# Designing a minibinder against a periplasmic heavy metal sensor

The target is a periplasmic heavy metal sensor from an Acidobacteriota bacterium, or possibly one domain of it: MPAPRKGAPVLRPNRASQPADDFAGLKFTNDQKAEIDQIHQDMKSRMDAVAKDEKLTSEQRDAMLDGYRRMERNQVFKLLTPEQQREVRARIRAQRVAKQEAQKKLSPPR

The starting design is an 80-residue minibinder: MEEEKLKKELKRLKKKFIKLLQKFYPKIAETGEIDEDLIEDFADFNRYFTIFTKSPGPSSIAIKVLKEFAEYLEDILENE

Predicted complex (target, then binder):
């Protein structure tokens, strides 16, 4: 089981789930877009190297990729304005509430 | 040779992680200084070391990645 998602004052990862959803819909300046693209390119290069390393077990590889996803979210979050950061945190909170409601609906059908 | 070097590097990184943990624990006692996300990062980082103490041992890329994780944690602690 993946660990429960909770990160530093940066984005909260969803247990190795997709961090891009945390930033969806935000309006980025051109400078932010360029810096975010650079971060993604750099992290993709690092993740590709991990994915290609056949000496890692699946567990080891997953752990390394999970760590890089945490770092990537932190780097992007640091580029955000305080207002953008507040919006991202509000989305994460709303996602947790929606997830709890969805699980209530799924739990009864045993 | 190379395997022995990587094992030495893993031991060094574990010692560095312990030092970071020693800086981290006083901040946990003050809970308002470190959020639960950072606590989770340290817990996961410790588990990453445990994964590499099993067979097979660390690869060169695993050591590089673990170094980057330690630097990430150190940066957060200093700039929090």
């Amino acid at each position: 089981m993946p660990a429960p998602r909770k990160g530093a004052p940066v984005l909260r990862p969803n247990r190795a789930s997709q961090p891009a959803d945390d930033f969806a819909g935000l309006k980025f300046t051109n400078d932010q877009k360029a810096e975010i693209d650079q971060i993604h390119q750099d992290m993709k290069s690092r993740m590709d190297a991990v994915a290609k390393d056949e000496k890692l077990t699946s567990e080891q590889r997953d752990a390394m990729l999970d760590g890089y996803r945490r770092m990537e979210r932190n780097q992007v979050f640091k580029l955000l304005t305080p207002e953008q950061q507040r919006e991202v945190r509000a989305r994460i909170r709303a996602q947790r509430v929606a997830k709890q409601e969805a699980q209530k609906k799924l739990s009864p059908p045993r | 040779m190379e395997e022995e070097k990587l094992k030495k590097e893993l031991k060094r990184l574990k010692k560095k992680f312990i030092k970071l943990l020693q800086k981290f624990y006083p901040k946990i006692a003050e809970t308002g200084e470190i959020d639960e996300d950072l606590i989770e990062d340290f817990a996961d980082f410790n588990r990453y070391f445990t994964i590499f103490t099993k067979s097979p041992g660390p690869s060169s890329i695993a050591i590089k990645v673990l170094k980057e994780f330690a630097e990430y944690l150190e940066d957060i602690l200093e700039n929090e």

The site is mostly helical. Target A63, M64, G67, Y68 and M71 form a largely nonpolar centre, bordered by charged residues such as R46, D66, R70 and K78. The binder meets it with helices 2 and 3 and the loop between them. All structures and binding effects here are computed, and none is measured.

Each candidate carries substitutions in the binder and is compared with the baseline, the best design so far.

## Helix 2 and the centre of the site

Problem: Does D37E/A43R weaken predicted binding?

Solution: No, it is predicted to strengthen it. Binder D37 only grazes target K6, and neither E37 nor position 43, before or after, holds a steady contact. Binder F45 newly rests on target G67, but the contacts do not really explain the gain. Both substitutions enter the baseline.

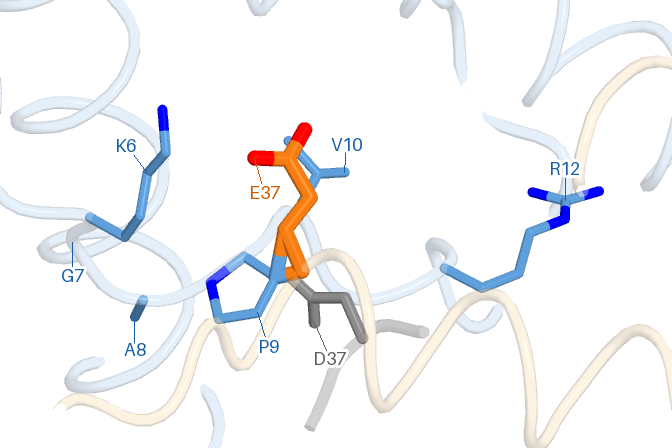
D37E near target K6, P9 and R12, with the old side chain gray, the new one orange and target residues blue. Dashes in these pictures mark polar contacts in a single prediction; the text follows the consensus of the predictions, so the two can differ.

Problem: Does Y48A/F69T leave modelled binding intact?

Solution: No, it impairs it severely. In the baseline, binder Y48 lies against target A63, D66 and G67, while F69 covers target M64, G67, Y68 and M71. The candidate has no reliable pose. Glycine leaves a flat patch that suits rings, and smaller side chains probably cannot cover it.

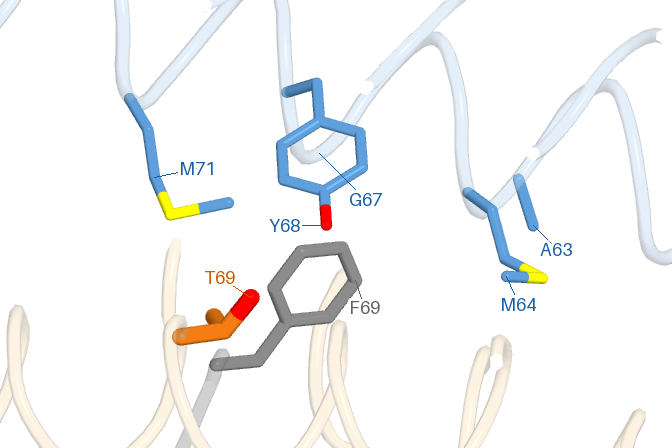
F69T beside target M64, G67, Y68 and M71.

Problem: Does the D35T/E37M variant lose predicted affinity?

Solution: Yes, a great deal. Binder loop position 35 stays out of steady contact, while M37 newly reaches target R73 and I92. Binder E36 gains a salt bridge to target R93, and E68 stops packing against target Y68. Added contacts need not help; removing acids near an arginine-rich surface may cost more.

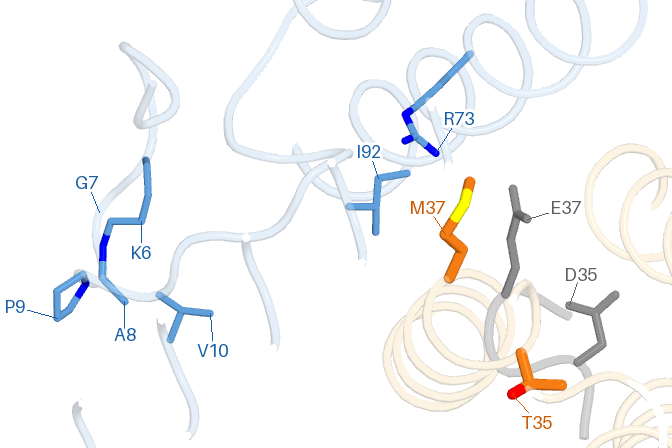
E37M and D35T with target K6, R73 and I92.

## Helix 3 and the approach to helix 2

Problem: Compared with the baseline, does E68F/Y72N improve predicted binding?

Solution: No, it declines sharply, and no dependable pose emerges. Binder E68 normally forms a salt bridge with target R46 and a hydrogen bond with target Y68; phenylalanine can make neither. Binder Y72 lies on target M71 and N74. The pair cannot tell us which change matters.

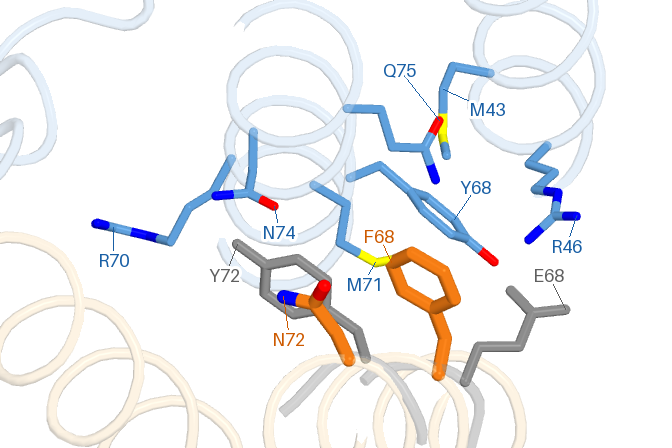
E68F and Y72N laid onto the baseline pose, near target R46, Y68, M71 and N74.

Problem: Is E33D/D35M expected to weaken binding?

Solution: Yes, greatly. Neither loop position holds the target before or after, yet binder F45 leaves target G67, F52 leaves target L56, and P56 loses its backbone hydrogen bond to target Q60. Both D35 replacements fare badly, so this aspartate may help shape the loop, though neither is tested alone.

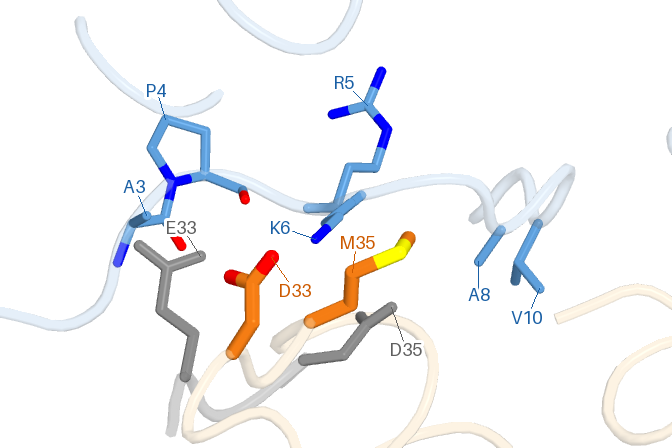
E33D and D35M near target R5, K6 and A8, with the old binder laid onto the new pose.

Problem: Does E33Y/E68M leave predicted binding intact?

Solution: No, it is badly impaired, with no trustworthy placement. Binder E33 has no steady contact to lose. Methionine at 68 keeps a long side chain but lacks the carboxylate that pairs with target R46 and Y68, which again suggests that this spot wants an acid.

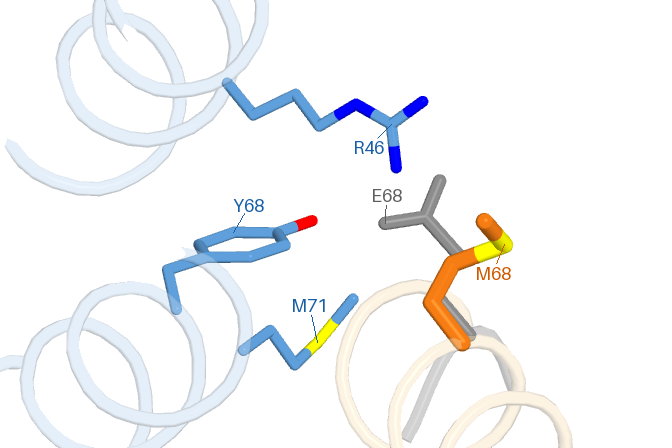
E68M laid onto the baseline pose, beside target R46, Y68 and M71.

Problem: Does the F45D/I76K variant lose modelled affinity?

Solution: Yes, heavily, and its pose is uncertain. Binder F45 packs against target G67 and R70, while I76 just brushes target N74. Charging these nonpolar positions may disturb the interface, the binder's own packing, or both.

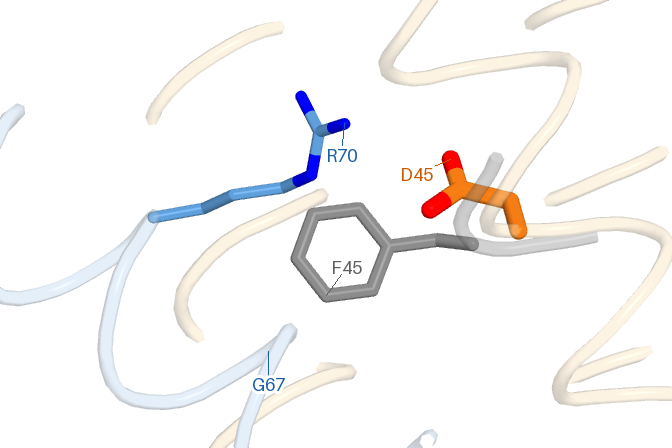
F45D beside target G67 and R70.

## The acidic end of helix 2 and the central rings

Problem: Against the baseline, does E37L/E40I improve computed binding?

Solution: No, it declines. Binder L37 gains contact with target F77 and I92. E40 lightly touches target R70 and R96, whereas I40 grazes only R70. Elsewhere, binder F52 loses target L56, P56 its bond to target Q60, and E68 its packing on target Y68. Acids probably suit these nearby arginines better than hydrocarbon does.

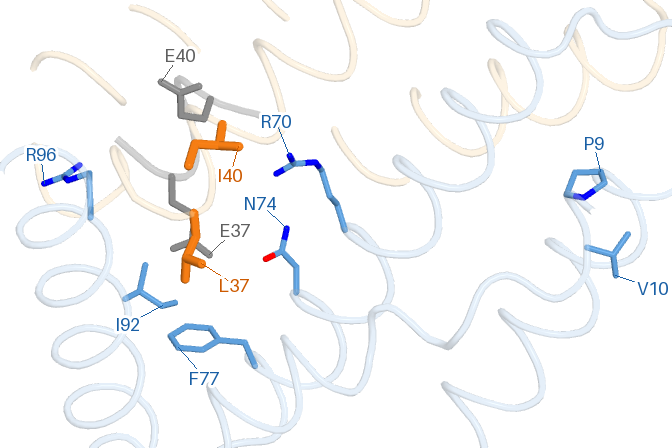
E37L and E40I among target R70, F77, I92 and R96.

Problem: Does E36L/Y72I weaken predicted binding?

Solution: Yes, by a wide margin, leaving no credible pose. Leucine cannot reproduce the salt bridge from binder E36 to target R96. Isoleucine replaces the ring on target M71 and N74 with a branched side chain that has no polar group. Either change could contribute.

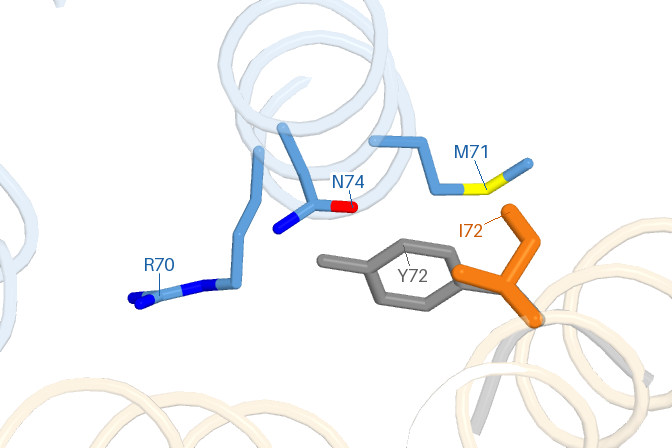
Y72I laid onto the baseline pose, near target R70, M71 and N74.

Problem: Is F69I/N79D predicted to leave binding intact?

Solution: No, it impairs it drastically, and the binder cannot be placed reliably. Binder N79 only skims target K78, whereas F69 is central. Isoleucine is nonpolar too, so the broad shape of a ring may be what the patch from target M64 to M71 needs.

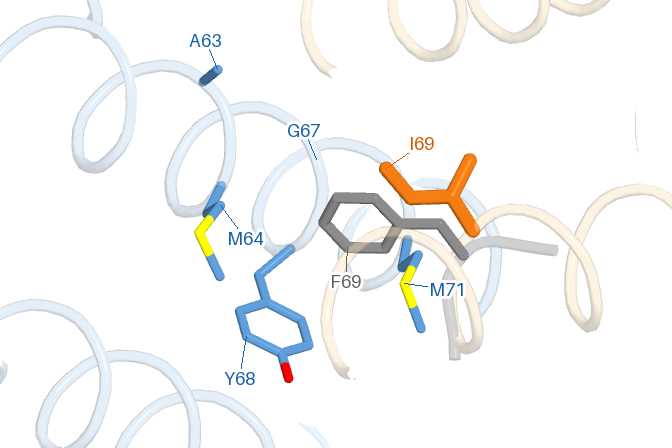
F69I laid onto the baseline pose, beside target M64, G67, Y68 and M71.

Problem: Does the E36I/S59G variant lose predicted affinity?

Solution: Yes, a large amount. Binder position 36 trades its salt bridge to target R96 for a faint touch on target Q103, and loop position 59 leaves target K55. The pose moves, parting binder Y48 from target G67 and P56 from target T57 and Q60. The missing charge and a looser loop are both plausible causes.

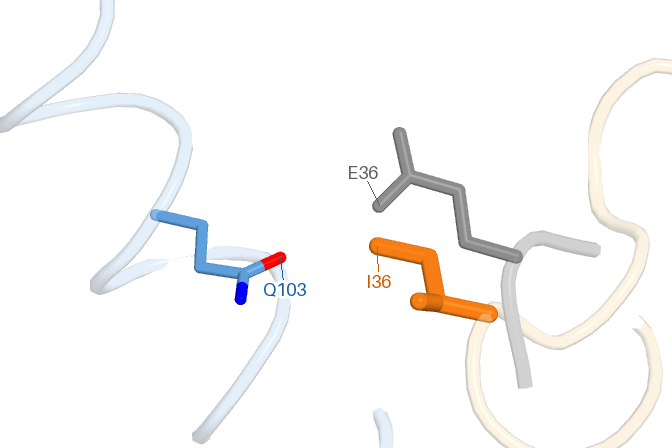
E36I near target Q103, with the old binder laid onto the new pose.

Problem: Relative to the baseline, does Y48D/D75Y improve modelled binding?

Solution: No, it falls steeply, without a convincing pose. Aspartate at binder position 48 removes a central ring and would put negative charge near target D66. Tyrosine at 75 gives up the salt bridge to target K78.

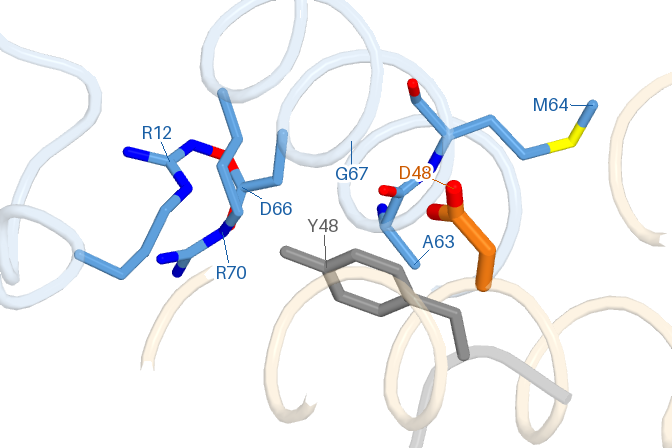
Y48D laid onto the baseline pose, beside target A63, D66, G67 and R70.

Problem: Does E36K/E40I weaken predicted binding?

Solution: Yes, severely. Binder K36 merely grazes target R96, replacing a salt bridge with like charges. I40, like E40, hardly reaches target R70 and R96, and binder P56 loses its bond to target Q60. Electrostatics is a likely explanation.

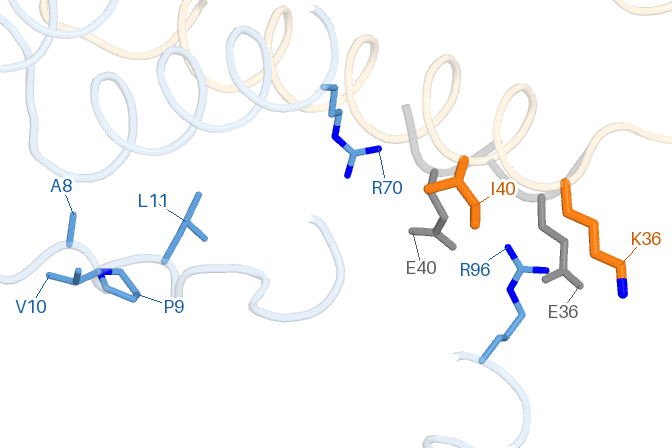
E36K and E40I near target R70 and R96.

Problem: Does E36A/I51T leave computed binding intact?

Solution: No, it impairs it. Binder A36 rests against target R96 without the salt bridge. T51 keeps the contact of I51 with target Q60 and adds E59. The pose shifts, and binder P56 loses its bond to target Q60 while I61 leaves target A49. Every E36 replacement accompanies a decline, suggesting that its charge matters.

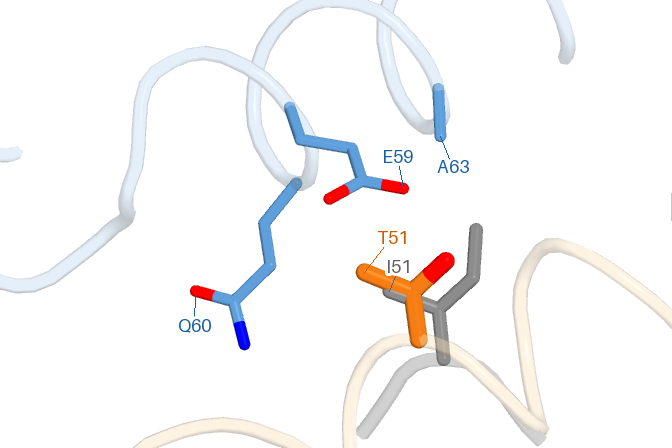
I51T beside target E59, Q60 and A63.

## Around target M64 and M71

Problem: Does the F52W/Y72F variant lose predicted affinity?

Solution: Yes, much of it. Binder W52 keeps target Q60 and M64 but loses L56, while F72 retains the tyrosine's contacts with target M71 and N74. Binder P56, I61 and E68 also shed contacts with target Q60, A49 and Y68, respectively. Tryptophan may be too bulky, or the missing hydroxyl at 72 may matter.

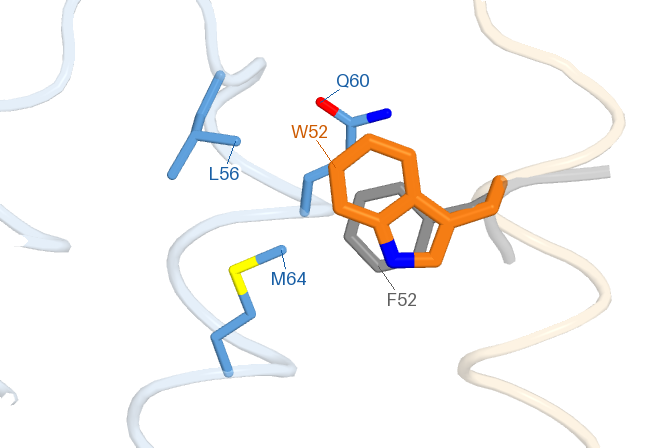
F52W beside target L56, Q60 and M64.

Problem: Compared with the baseline, does V65F/Y72N improve predicted binding?

Solution: Yes, it improves. Binder V65 touches target M64 and Y68; F65 extends to G67 and M71 as well, plausibly covering the centre more fully. N72 still meets target M71 and now hydrogen-bonds to target N74.

The pose adjusts: binder D41 bonds to target N74, and I61 gains target L56 and M64. Packing is lost between binder D44, F45 and Y48 and target R70, G67 and D66, respectively. Neither substitution earns the credit alone, but Y72N is evidently tolerable here, which casts suspicion on its earlier partner, E68F. Both substitutions join the baseline.

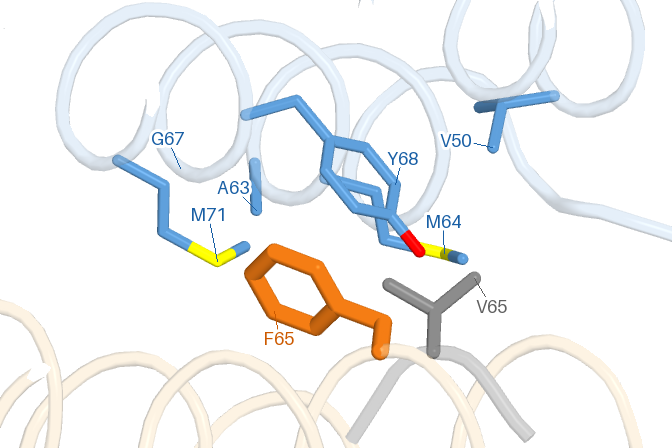
V65F among target M64, G67, Y68 and M71.

Problem: Is F65K/D75P predicted to weaken binding?

Solution: Yes, greatly, and no reliable pose remains. Lysine would put charge where binder F65 covers the nonpolar centre. Proline removes the salt bridge from binder D75 to target K78 and may distort helix 3.

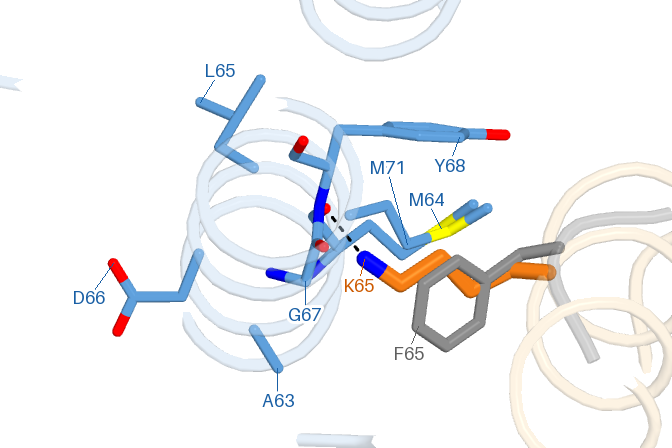
F65K beside target M64, G67, Y68 and M71.

Problem: Does P56Q/F69Y leave modelled binding intact?

Solution: No, it impairs it. Binder P56 rests on target T57, but Q56 finds no steady partner. F69, which now touches target G67, R70 and M71, loses R70 on becoming tyrosine. A less rigid loop or a poorly accommodated hydroxyl could be responsible.

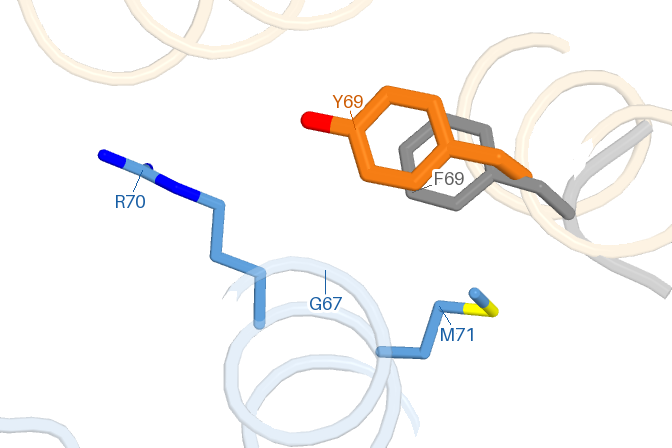
F69Y beside target G67, R70 and M71.

## What this target wants

The best design carries D37E/A43R/V65F/Y72N. It is predicted to bind far better than the start, with a confidently modelled interface: MEEEKLKKELKRLKKKFIKLLQKFYPKIAETGEIDEELIEDFRDFNRYFTIFTKSPGPSSIAIKFLKEFAENLEDILENE

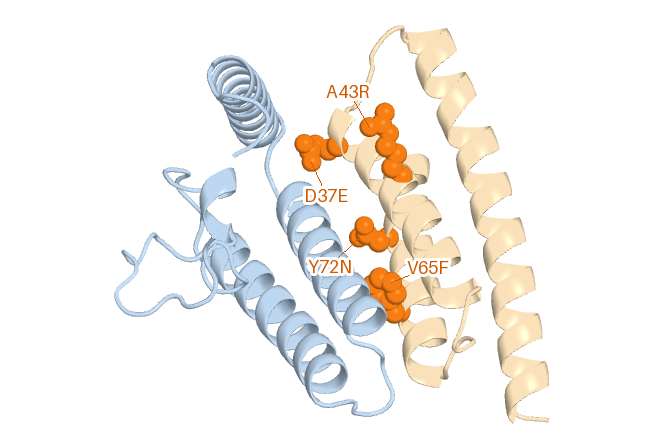
The whole final complex, with the target pale blue, the binder pale orange and side chains that differ from the start as orange spheres.

The predictions favor aromatic cover over the centre: binder Y48 on target A63 and G67, F52 on target Q60 and M64, and F65 and F69 across the patch around target G67 and M71. Binder I51, P56 and I61 extend this nonpolar surface, and N72 offers an amide to target N74.

Around that centre, they favor complementary charge. In the best design, binder E36, E37 and E40 pair with target R96, and E40, D41 and D44 with target R70. Binder E68 engages target R46 and Y68, D75 meets target K78, and R47 meets target D66.

The predictions disfavor shrinking or charging the central rings, enlarging F52, replacing the rim acids with nonpolar or basic residues, and altering loop residues D35, P56 or S59. Because every substitution comes with a partner, these preferences are inferences from pairs, and whether any design really binds remains unknown.